# Mutating an antibody against a PknH-like extracellular domain

The antibody covered a patch of β-strands and neighboring loops on the PknH-like extracellular domain-containing protein of *Mycolicibacterium insubricum*. The strands mixed nonpolar and charged side chains, while the loops offered exposed backbone, acidic groups and aromatic rings.

Target sequence: MAALLPSAAEAADVAHTGPLGAPRTYTTLPAAVAGPSSPACTTTLMVGGGYGNKQTDVRGEAMAEGIGDTPSTVDVAVVRFDDRAGAQTFLDSVTASWAECSGKMITFAGDTVNWVAGPPKMTYGVHTVTRAKEGGQGFGCARAISVHANLVVDVISCNSDRTIVGRRSAQLVSFVLNRI

Starting antibody Fv: VH: QVQLQQSDAELVKPGASVKISCKASGYTFIFDFIHWVKQKPEQGLEWIGYILPLREIIKYNEKFKGKATLTADKSSSTAYMQLNSLTSEDSAVYFCKMDLKSYWGQGTTLTVSS VL: DIVMTQSQKFMSTSLGNRVSVTCKASQNVRNYLAWFQQKPGQSPKTLIYSASTRNSGVPDRFTGSGSGTDFTLTINNVQSEDLAEYFCQQYYSVPKTFGGGTKLEIK

This is the structural model for those sequences.
Amino acid sequence: MAALLPSAAEAADVAHTGPLGAPRTYTTLPAAVAGPSSPACTTTLMVGGGYGNKQTDVRGEAMAEGIGDTPSTVDVAVVRFDDRAGAQTFLDSVTASWAECSGKMITFAGDTVNWVAGPPKMTYGVHTVTRAKEGGQGFGCARAISVHANLVVDVISCNSDRTIVGRRSAQLVSFVLNRI
Amino acid sequence: QVQLQQSDAELVKPGASVKISCKASGYTFIFDFIHWVKQKPEQGLEWIGYILPLREIIKYNEKFKGKATLTADKSSSTAYMQLNSLTSEDSAVYFCKMDLKSYWGQGTTLTVSS
Amino acid sequence: DIVMTQSQKFMSTSLGNRVSVTCKASQNVRNYLAWFQQKPGQSPKTLIYSASTRNSGVPDRFTGSGSGTDFTLTINNVQSEDLAEYFCQQYYSVPKTFGGGTKLEIK
Repeated sequence: MAALLPSAAEAADVAHTGPLGAPRTYTTLPAAVAGPSSPACTTTLMVGGGYGNKQTDVRGEAMAEGIGDTPSTVDVAVVRFDDRAGAQTFLDSVTASWAECSGKMITFAGDTVNWVAGPPKMTYGVHTVTRAKEGGQGFGCARAISVHANLVVDVISCNSDRTIVGRRSAQLVSFVLNRI
Repeated sequence: QVQLQQSDAELVKPGASVKISCKASGYTFIFDFIHWVKQKPEQGLEWIGYILPLREIIKYNEKFKGKATLTADKSSSTAYMQLNSLTSEDSAVYFCKMDLKSYWGQGTTLTVSS
Repeated sequence: DIVMTQSQKFMSTSLGNRVSVTCKASQNVRNYLAWFQQKPGQSPKTLIYSASTRNSGVPDRFTGSGSGTDFTLTINNVQSEDLAEYFCQQYYSVPKTFGGGTKLEIK
């Protein structure tokens, strides 16, 4: 499973980023972020959103550019389920959640920085959703997810130009899928 | 509103260590980079590094590797910078900040004196 | 490391005048250039980022120009509250580096 993940050089080439730093690898999904204004919007925030406890294994990595004040980031995970039905049920649940969140402002109690969720769409055959940072001067993130057999490929990328993050995330998903 | 509250001024002896805190409120701490900057009157401003708390992605200015250690406590929304093996050259005001559009912390004055 | 040079350490002017603070980068930094204002006893504040974009709340009399290696902060109609030190910063590559600063005095 870890061998499916791109190196820093491979990720930079595929996503057309600047040089990425050494990956920070992980084997557990992060705890859900508490308190978004709509619970459905939790699935737009990070790799690991929308999972229950049916996954059996996780291999992920996170990387950032050295350039800029808010550098580009890439977070790539492969998540194993017991079977195809479990992986597909996860994907169906997350994409339904994205549809519910579409067009909503994502707010957190006690937080003055907000996000706006875009509509879910297919980018190069991969399910994607984008969120834009309010007042971020074009900053945004895109989550991209695909299922192959009992495996979920789950990617988020962020950049100061939100118009490219959907393509970046989808291309990284495709890269991992081509290694299966 | 976004606020970065830094710990109080420190007076320390050469050879000691110090840990400066930067408590964030008014935004979701784990999603944003926290940068650290050193200011001396005659040497100006120097960028020390950043941390992204979500995955603890850290980048250092090479000049400060081994001198500075950046950490974050997600549960308290607090970033930390530890400075080791202090000398008089480390006497400065240290700032934390988020991105270019956000406020800077109020600064923490460090005085290293025998 | 990219060296940022502010050749004018001190500038003196009168109220209502126009002043220009210059900043040169040792390498091409494209438009990854910011200007900060620091008033005595205060933390720095971002005036300009992306070479020419004013930060929220910054008066129109502050303008940034240039790209690549040569950058200028222009202050039109100088006011008494503009008494401060002005720094440029490149954030194109690591380490991020600052100019040495320019202190503006008002006579």

All structures and effects on binding were computational predictions, and none was measured by experiment. Residues are numbered sequentially along each chain, with the antibody's labeled heavy or light. Each design was built from the running best and compared with it.

## Heavy F31D and light Y91F

Heavy F31D with light Y91F was favored by the calculation over the starting antibody. In CDR-H1, heavy Phe31 had rested against target Val33, Leu45 and Met46. The aspartate instead lay against target Trp115 and Phe139 and formed a salt bridge with target Arg131, while heavy Thr28 and Ile30 gained contact with target Phe108.

Light Phe91 kept the tyrosine's backbone hydrogen bond to target Gly68. The new charge pair offered a plausible explanation, although neither mutation was tried alone. Both were carried forward.

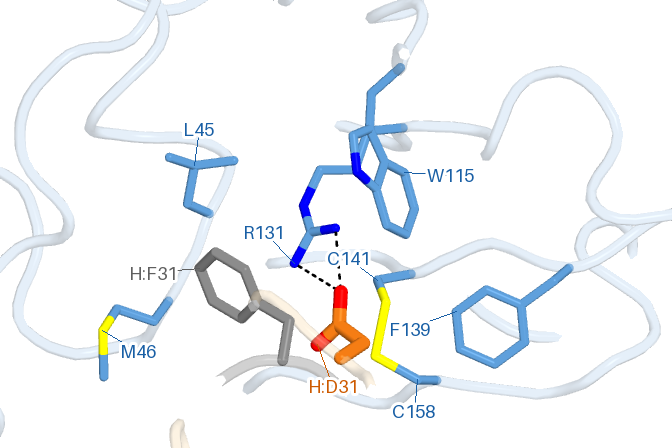
Heavy F31D, with the old side chain in gray, the new one in orange, and target residues including Met46, Trp115, Arg131 and Phe139 in blue. Dashes in these pictures mark polar contacts in a single prediction; the text goes by what most predictions agree on, which may be fewer bonds.

## Heavy G26L/D99L

Heavy G26L/D99L was expected to hurt binding. Both original residues had only grazed the target. Heavy Leu26 now met target Gly110 and made a backbone hydrogen bond with target Thr112, and heavy Leu99 pressed against target Asp69. However, heavy His35 lost its hold on that aspartate, and heavy Tyr50 left target Pro71. A bulky nonpolar group beside an acidic residue may have disturbed the fit of this loop.

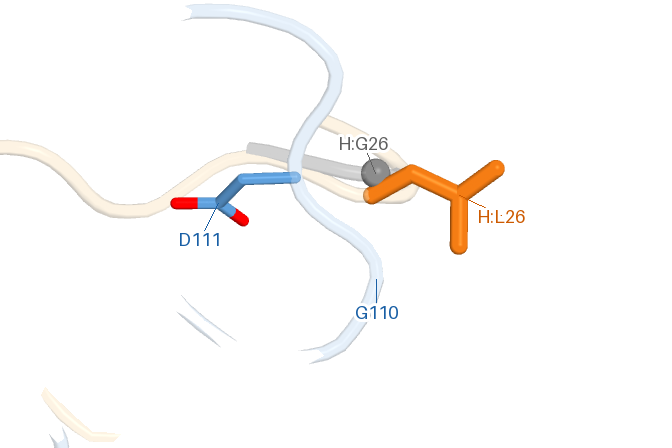
Heavy G26L beside target Gly110 and Asp111.

## Heavy F33E/L100F

The calculation strongly disfavored heavy F33E/L100F. Heavy Phe33 had covered target Thr70, Pro71 and Thr73, and the backbone of heavy Leu100 had hydrogen-bonded to target Asp69. The mutant could not be placed reliably, so its contacts were unknown. Putting a charge where a ring had packed may have been costly, as may enlarging the leucine.

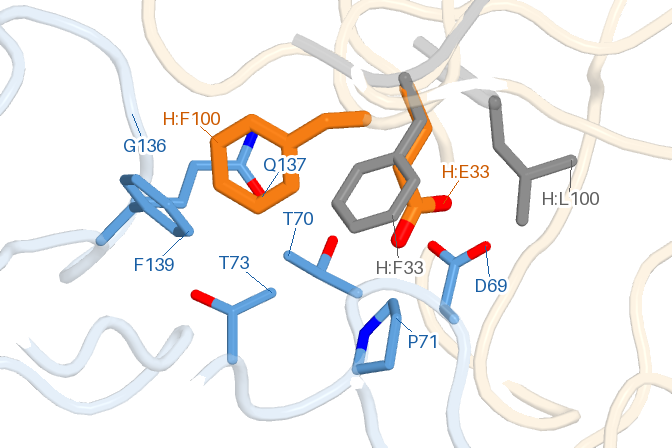
Heavy F33E/L100F with target residues including Asp69, Thr70, Pro71 and Thr73.

## Heavy G26P/Y27L and light V94L

Combining heavy G26P/Y27L with light V94L was disfavored. Heavy Pro26 settled against target Asp111 and Thr112, and light Leu94 made fuller contact with target Gly66. Heavy Leu27 still touched target Val113 but lacked the tyrosine's hydrogen bond to target Lys133 and its backbone bond to target Asp111. The added packing apparently did not repay these polar losses.

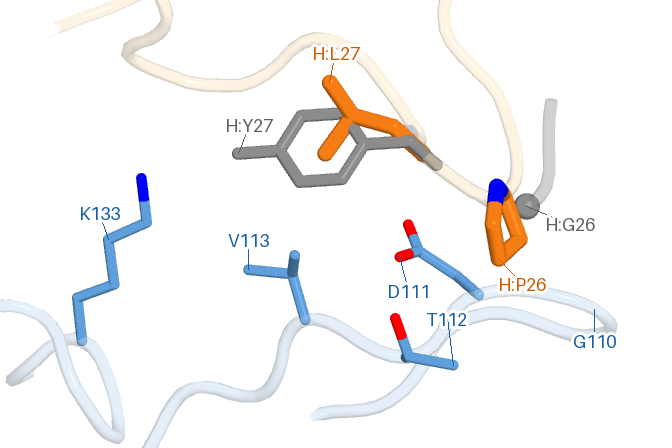
Heavy G26P/Y27L near target Asp111, Thr112, Val113 and Lys133.

## Heavy D31F/D32N

Binding was expected to suffer with heavy D31F/D32N. The two aspartates had formed salt bridges with target Arg131 and Lys133, which their neutral replacements only brushed. Heavy Tyr27 also lost its contacts with target Asp111, Val113 and Lys133. The result suggested that this basic patch was best matched by negative charge in CDR-H1.

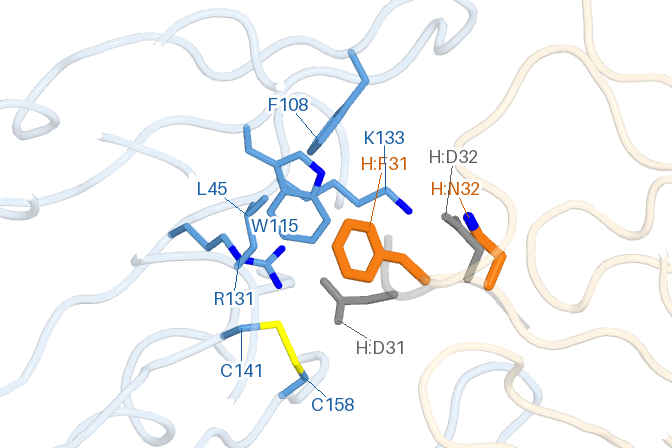
Heavy D31F/D32N with target residues including Trp115, Arg131 and Lys133.

## Heavy Y50F and light Y92D

Heavy Y50F with light Y92D was heavily disfavored by the calculation. Heavy Phe50 lay on target Pro71 as the tyrosine had, and light residue 92 made only glancing contact with target Ile67 in either form. Elsewhere, hydrogen bonds from heavy Leu100 to target Asp69 and from light Lys96 to target Gly66 disappeared. The grip on that loop may have loosened, but contacts at the mutated sites did not explain so large a penalty.

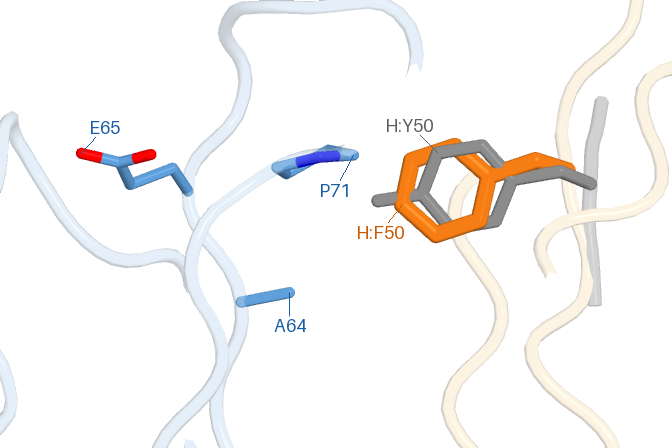
Heavy Y50F beside target Ala64, Glu65 and Pro71.

## Heavy T28V/I57L

Heavy T28V/I57L was expected to help binding and became the running best. Heavy Val28 stayed against target Phe108 but gave up the threonine's hydrogen bonds to target Asp111. Heavy Leu57 covered target Ala62, Met63 and Ala64, just as isoleucine had. A better nonpolar fit at either site was possible, although the contacts revealed no clear gain.

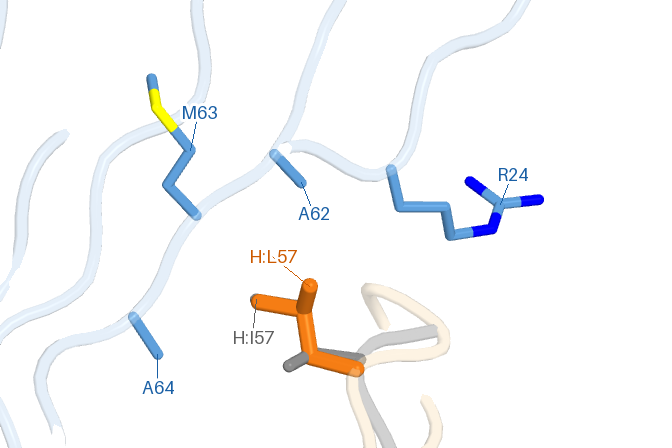
Heavy I57L with target Arg24, Ala62, Met63 and Ala64.

## Heavy D32E and light T53H

Pairing heavy D32E with light T53H was expected to hurt binding substantially. Heavy Glu32 preserved the salt bridge to target Lys133, and light residue 53 had no persistent contact before or after. The losses lay elsewhere: heavy Arg55 no longer paired with target Asp75, and light Val94 and Lys96 released target Gly66. The longer acid may have kept its partner by shifting the antibody.

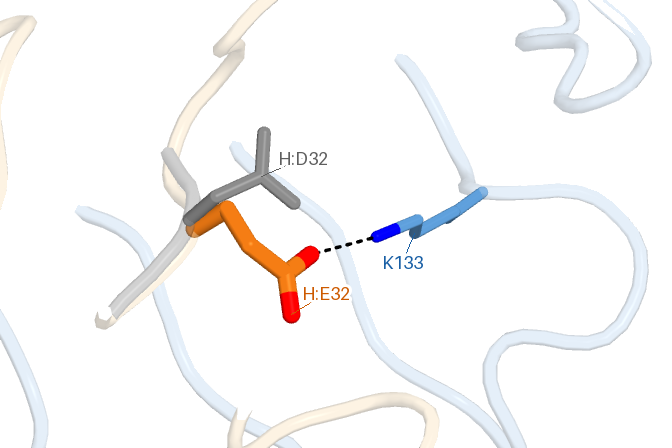
Heavy D32E beside target Lys133.

## Heavy D99S/L100G/K101P

The calculation was essentially indifferent to heavy D99S/L100G/K101P, and the running best stood. Heavy Ser99 hydrogen-bonded to target Asp69 and Thr70, which the aspartate had scarcely reached, while the backbone bond at heavy position 100 moved from target Asp69 to Lys133. Heavy Pro101 met target Gly135 but surrendered the lysine's hydrogen bond to target Gln137. These gains and losses in CDR-H3 may have canceled.

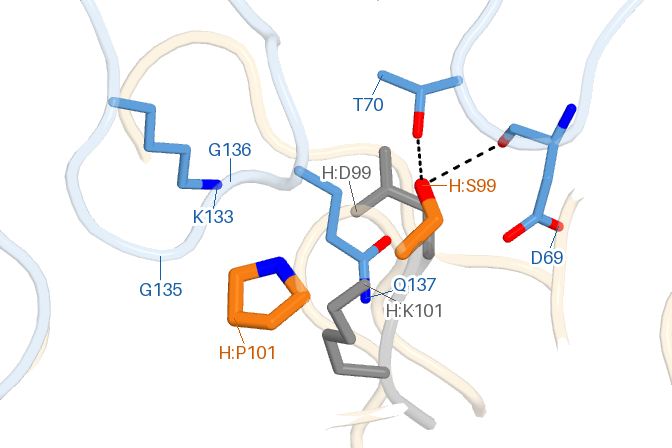
Heavy D99S/K101P near target Asp69, Thr70, Gly135 and Gln137.

## Heavy G26M and light Y32Q

The design carrying heavy G26M and light Y32Q was disfavored. Heavy Met26 made little more use of the target than glycine had. Light Tyr32 had lain against target Ile67 and Gly68, whereas glutamine found no lasting partner. The loss of a broad ring against this loop was a likely contributor.

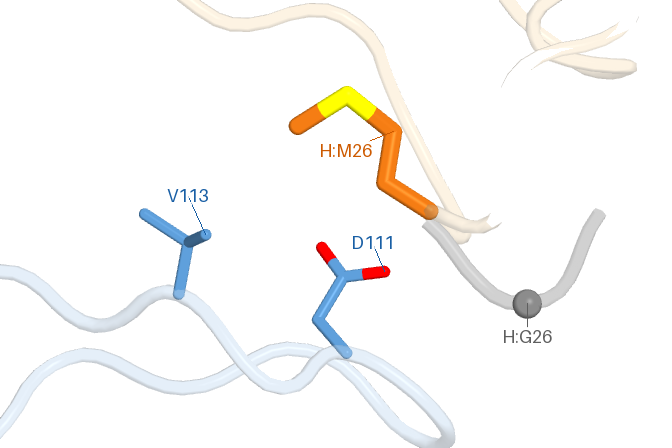
Heavy G26M near target Asp111 and Val113, with the old antibody superimposed on the new pose.

## Heavy E56G/K101R

Heavy E56G/K101R was expected to weaken binding. Glycine removed the salt bridge and packing between heavy Glu56 and target Arg24. Heavy Arg101 remained against target Gln137, but its hydrogen bond went to the backbone of target Gly136 instead. That exchange probably offered little compensation for the missing charge pair.

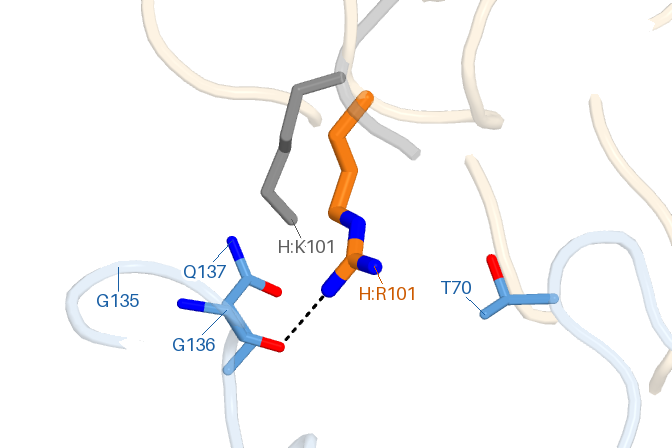
Heavy K101R with target Thr70, Gly135, Gly136 and Gln137.

## Heavy Y27F/D32E

The calculation disfavored heavy Y27F/D32E. Heavy Phe27 retained contact with target Val113, and heavy Glu32 still paired with target Lys133. As in the earlier heavy D32E design, however, heavy Arg55 lost target Asp75 and light Val94 lost target Gly66. The recurrence suggested that side-chain length mattered at heavy position 32, although D32E was never tried alone.

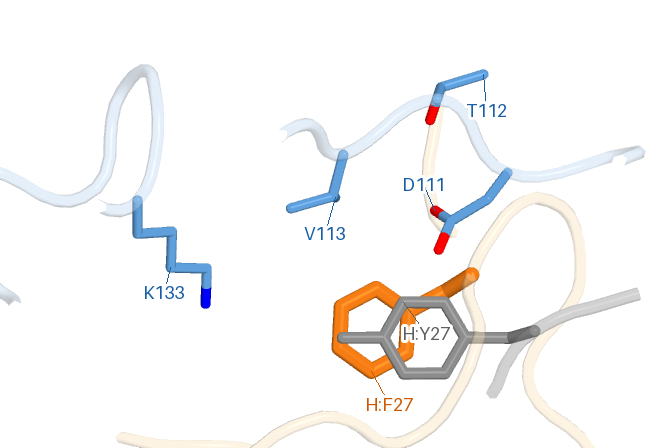
Heavy Y27F among target Asp111, Thr112, Val113 and Lys133.

## Heavy D31F/L57I/K101R

Together, heavy D31F/L57I/K101R were expected to hurt binding. Heavy Phe31 returned to target Val33, Leu45 and Met46, abandoning the salt bridge with target Arg131, and heavy Ile30 lost contact with target Phe108 and Trp115. Heavy Ile57 kept the leucine's partners. Heavy Arg101 brought its positive charge near target Lys133, so repulsion may have compounded the lost attraction.

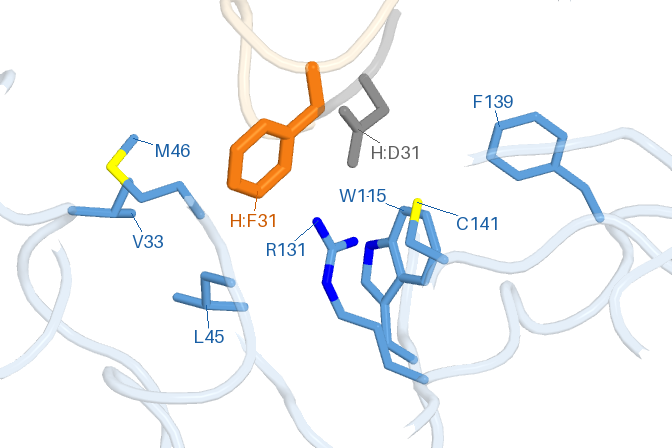
Heavy D31F with target residues including Val33, Leu45, Met46 and Arg131.

## Heavy D99S/L100G and light K96Y

Heavy D99S/L100G with light K96Y was favored by the calculation, and all three mutations were kept. Heavy Ser99 fitted against target Asp69 and Thr70 and hydrogen-bonded to the threonine. The backbone of heavy Gly100 bonded to both, where leucine had engaged only the aspartate. Light Tyr96 lost the lysine's bond to target Gly66 but kept the one to target Gly68 and added packing there.

The same heavy-chain pair had made no clear difference alongside heavy K101P. The advantage could therefore have come from adding the tyrosine, omitting the proline, or both.

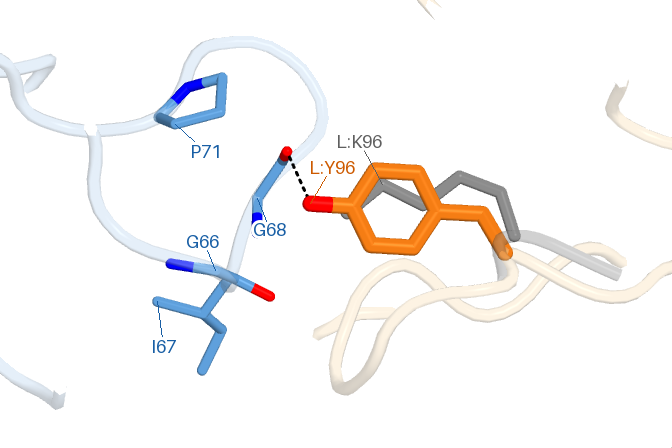
Light K96Y beside target Gly66, Ile67, Gly68 and Pro71.

## The final design

The best design overall combined heavy T28V/F31D/I57L/D99S/L100G with light Y91F/K96Y. It was strongly favored over the starting antibody, and its interface was modeled with confidence.

Final sequence: VH: QVQLQQSDAELVKPGASVKISCKASGYVFIDDFIHWVKQKPEQGLEWIGYILPLRELIKYNEKFKGKATLTADKSSSTAYMQLNSLTSEDSAVYFCKMSGKSYWGQGTTLTVSS VL: DIVMTQSQKFMSTSLGNRVSVTCKASQNVRNYLAWFQQKPGQSPKTLIYSASTRNSGVPDRFTGSGSGTDFTLTINNVQSEDLAEYFCQQFYSVPYTFGGGTKLEIK

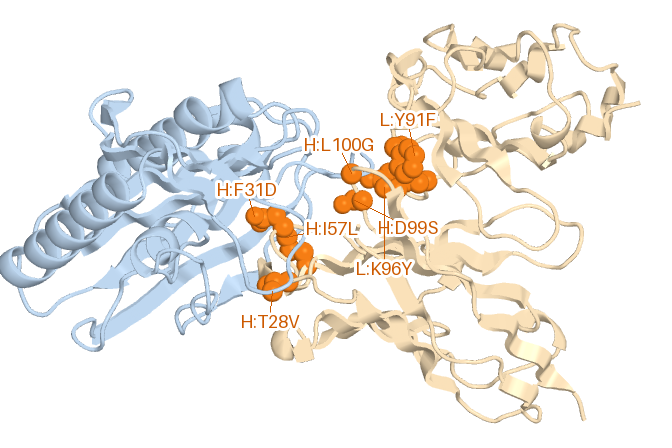
The final complex, with the target in pale blue, the antibody in pale orange, and side chains that differ from the start as orange spheres.

## What the predictions favored against this target

Around the target loop from Ile67 to Pro71, the predictions favored aromatic rings at heavy positions 33 and 50 and light positions 32, 91, 92 and 96. In that setting, small residues at heavy 99 and 100 supplied hydrogen bonds. Heavy His35 and Lys97, which were never varied, engaged target Asp69.

The target's Arg131, Lys133 and Arg24 were best matched by acids: heavy Asp31, Asp32 and Glu56, respectively. Nonpolar packing completed the modeled interface, with heavy Tyr27 on target Val113, heavy Val28 and Ile30 on target Phe108, and heavy Leu57 on target Ala62 and Met63.

The calculations argued against neutralizing those acids, lengthening heavy Asp32, or replacing interface rings with polar side chains. Designs with a larger residue at heavy 26 or arginine at heavy 101 were also disfavored. Because the mutations always came in groups, each of these preferences remained an inference.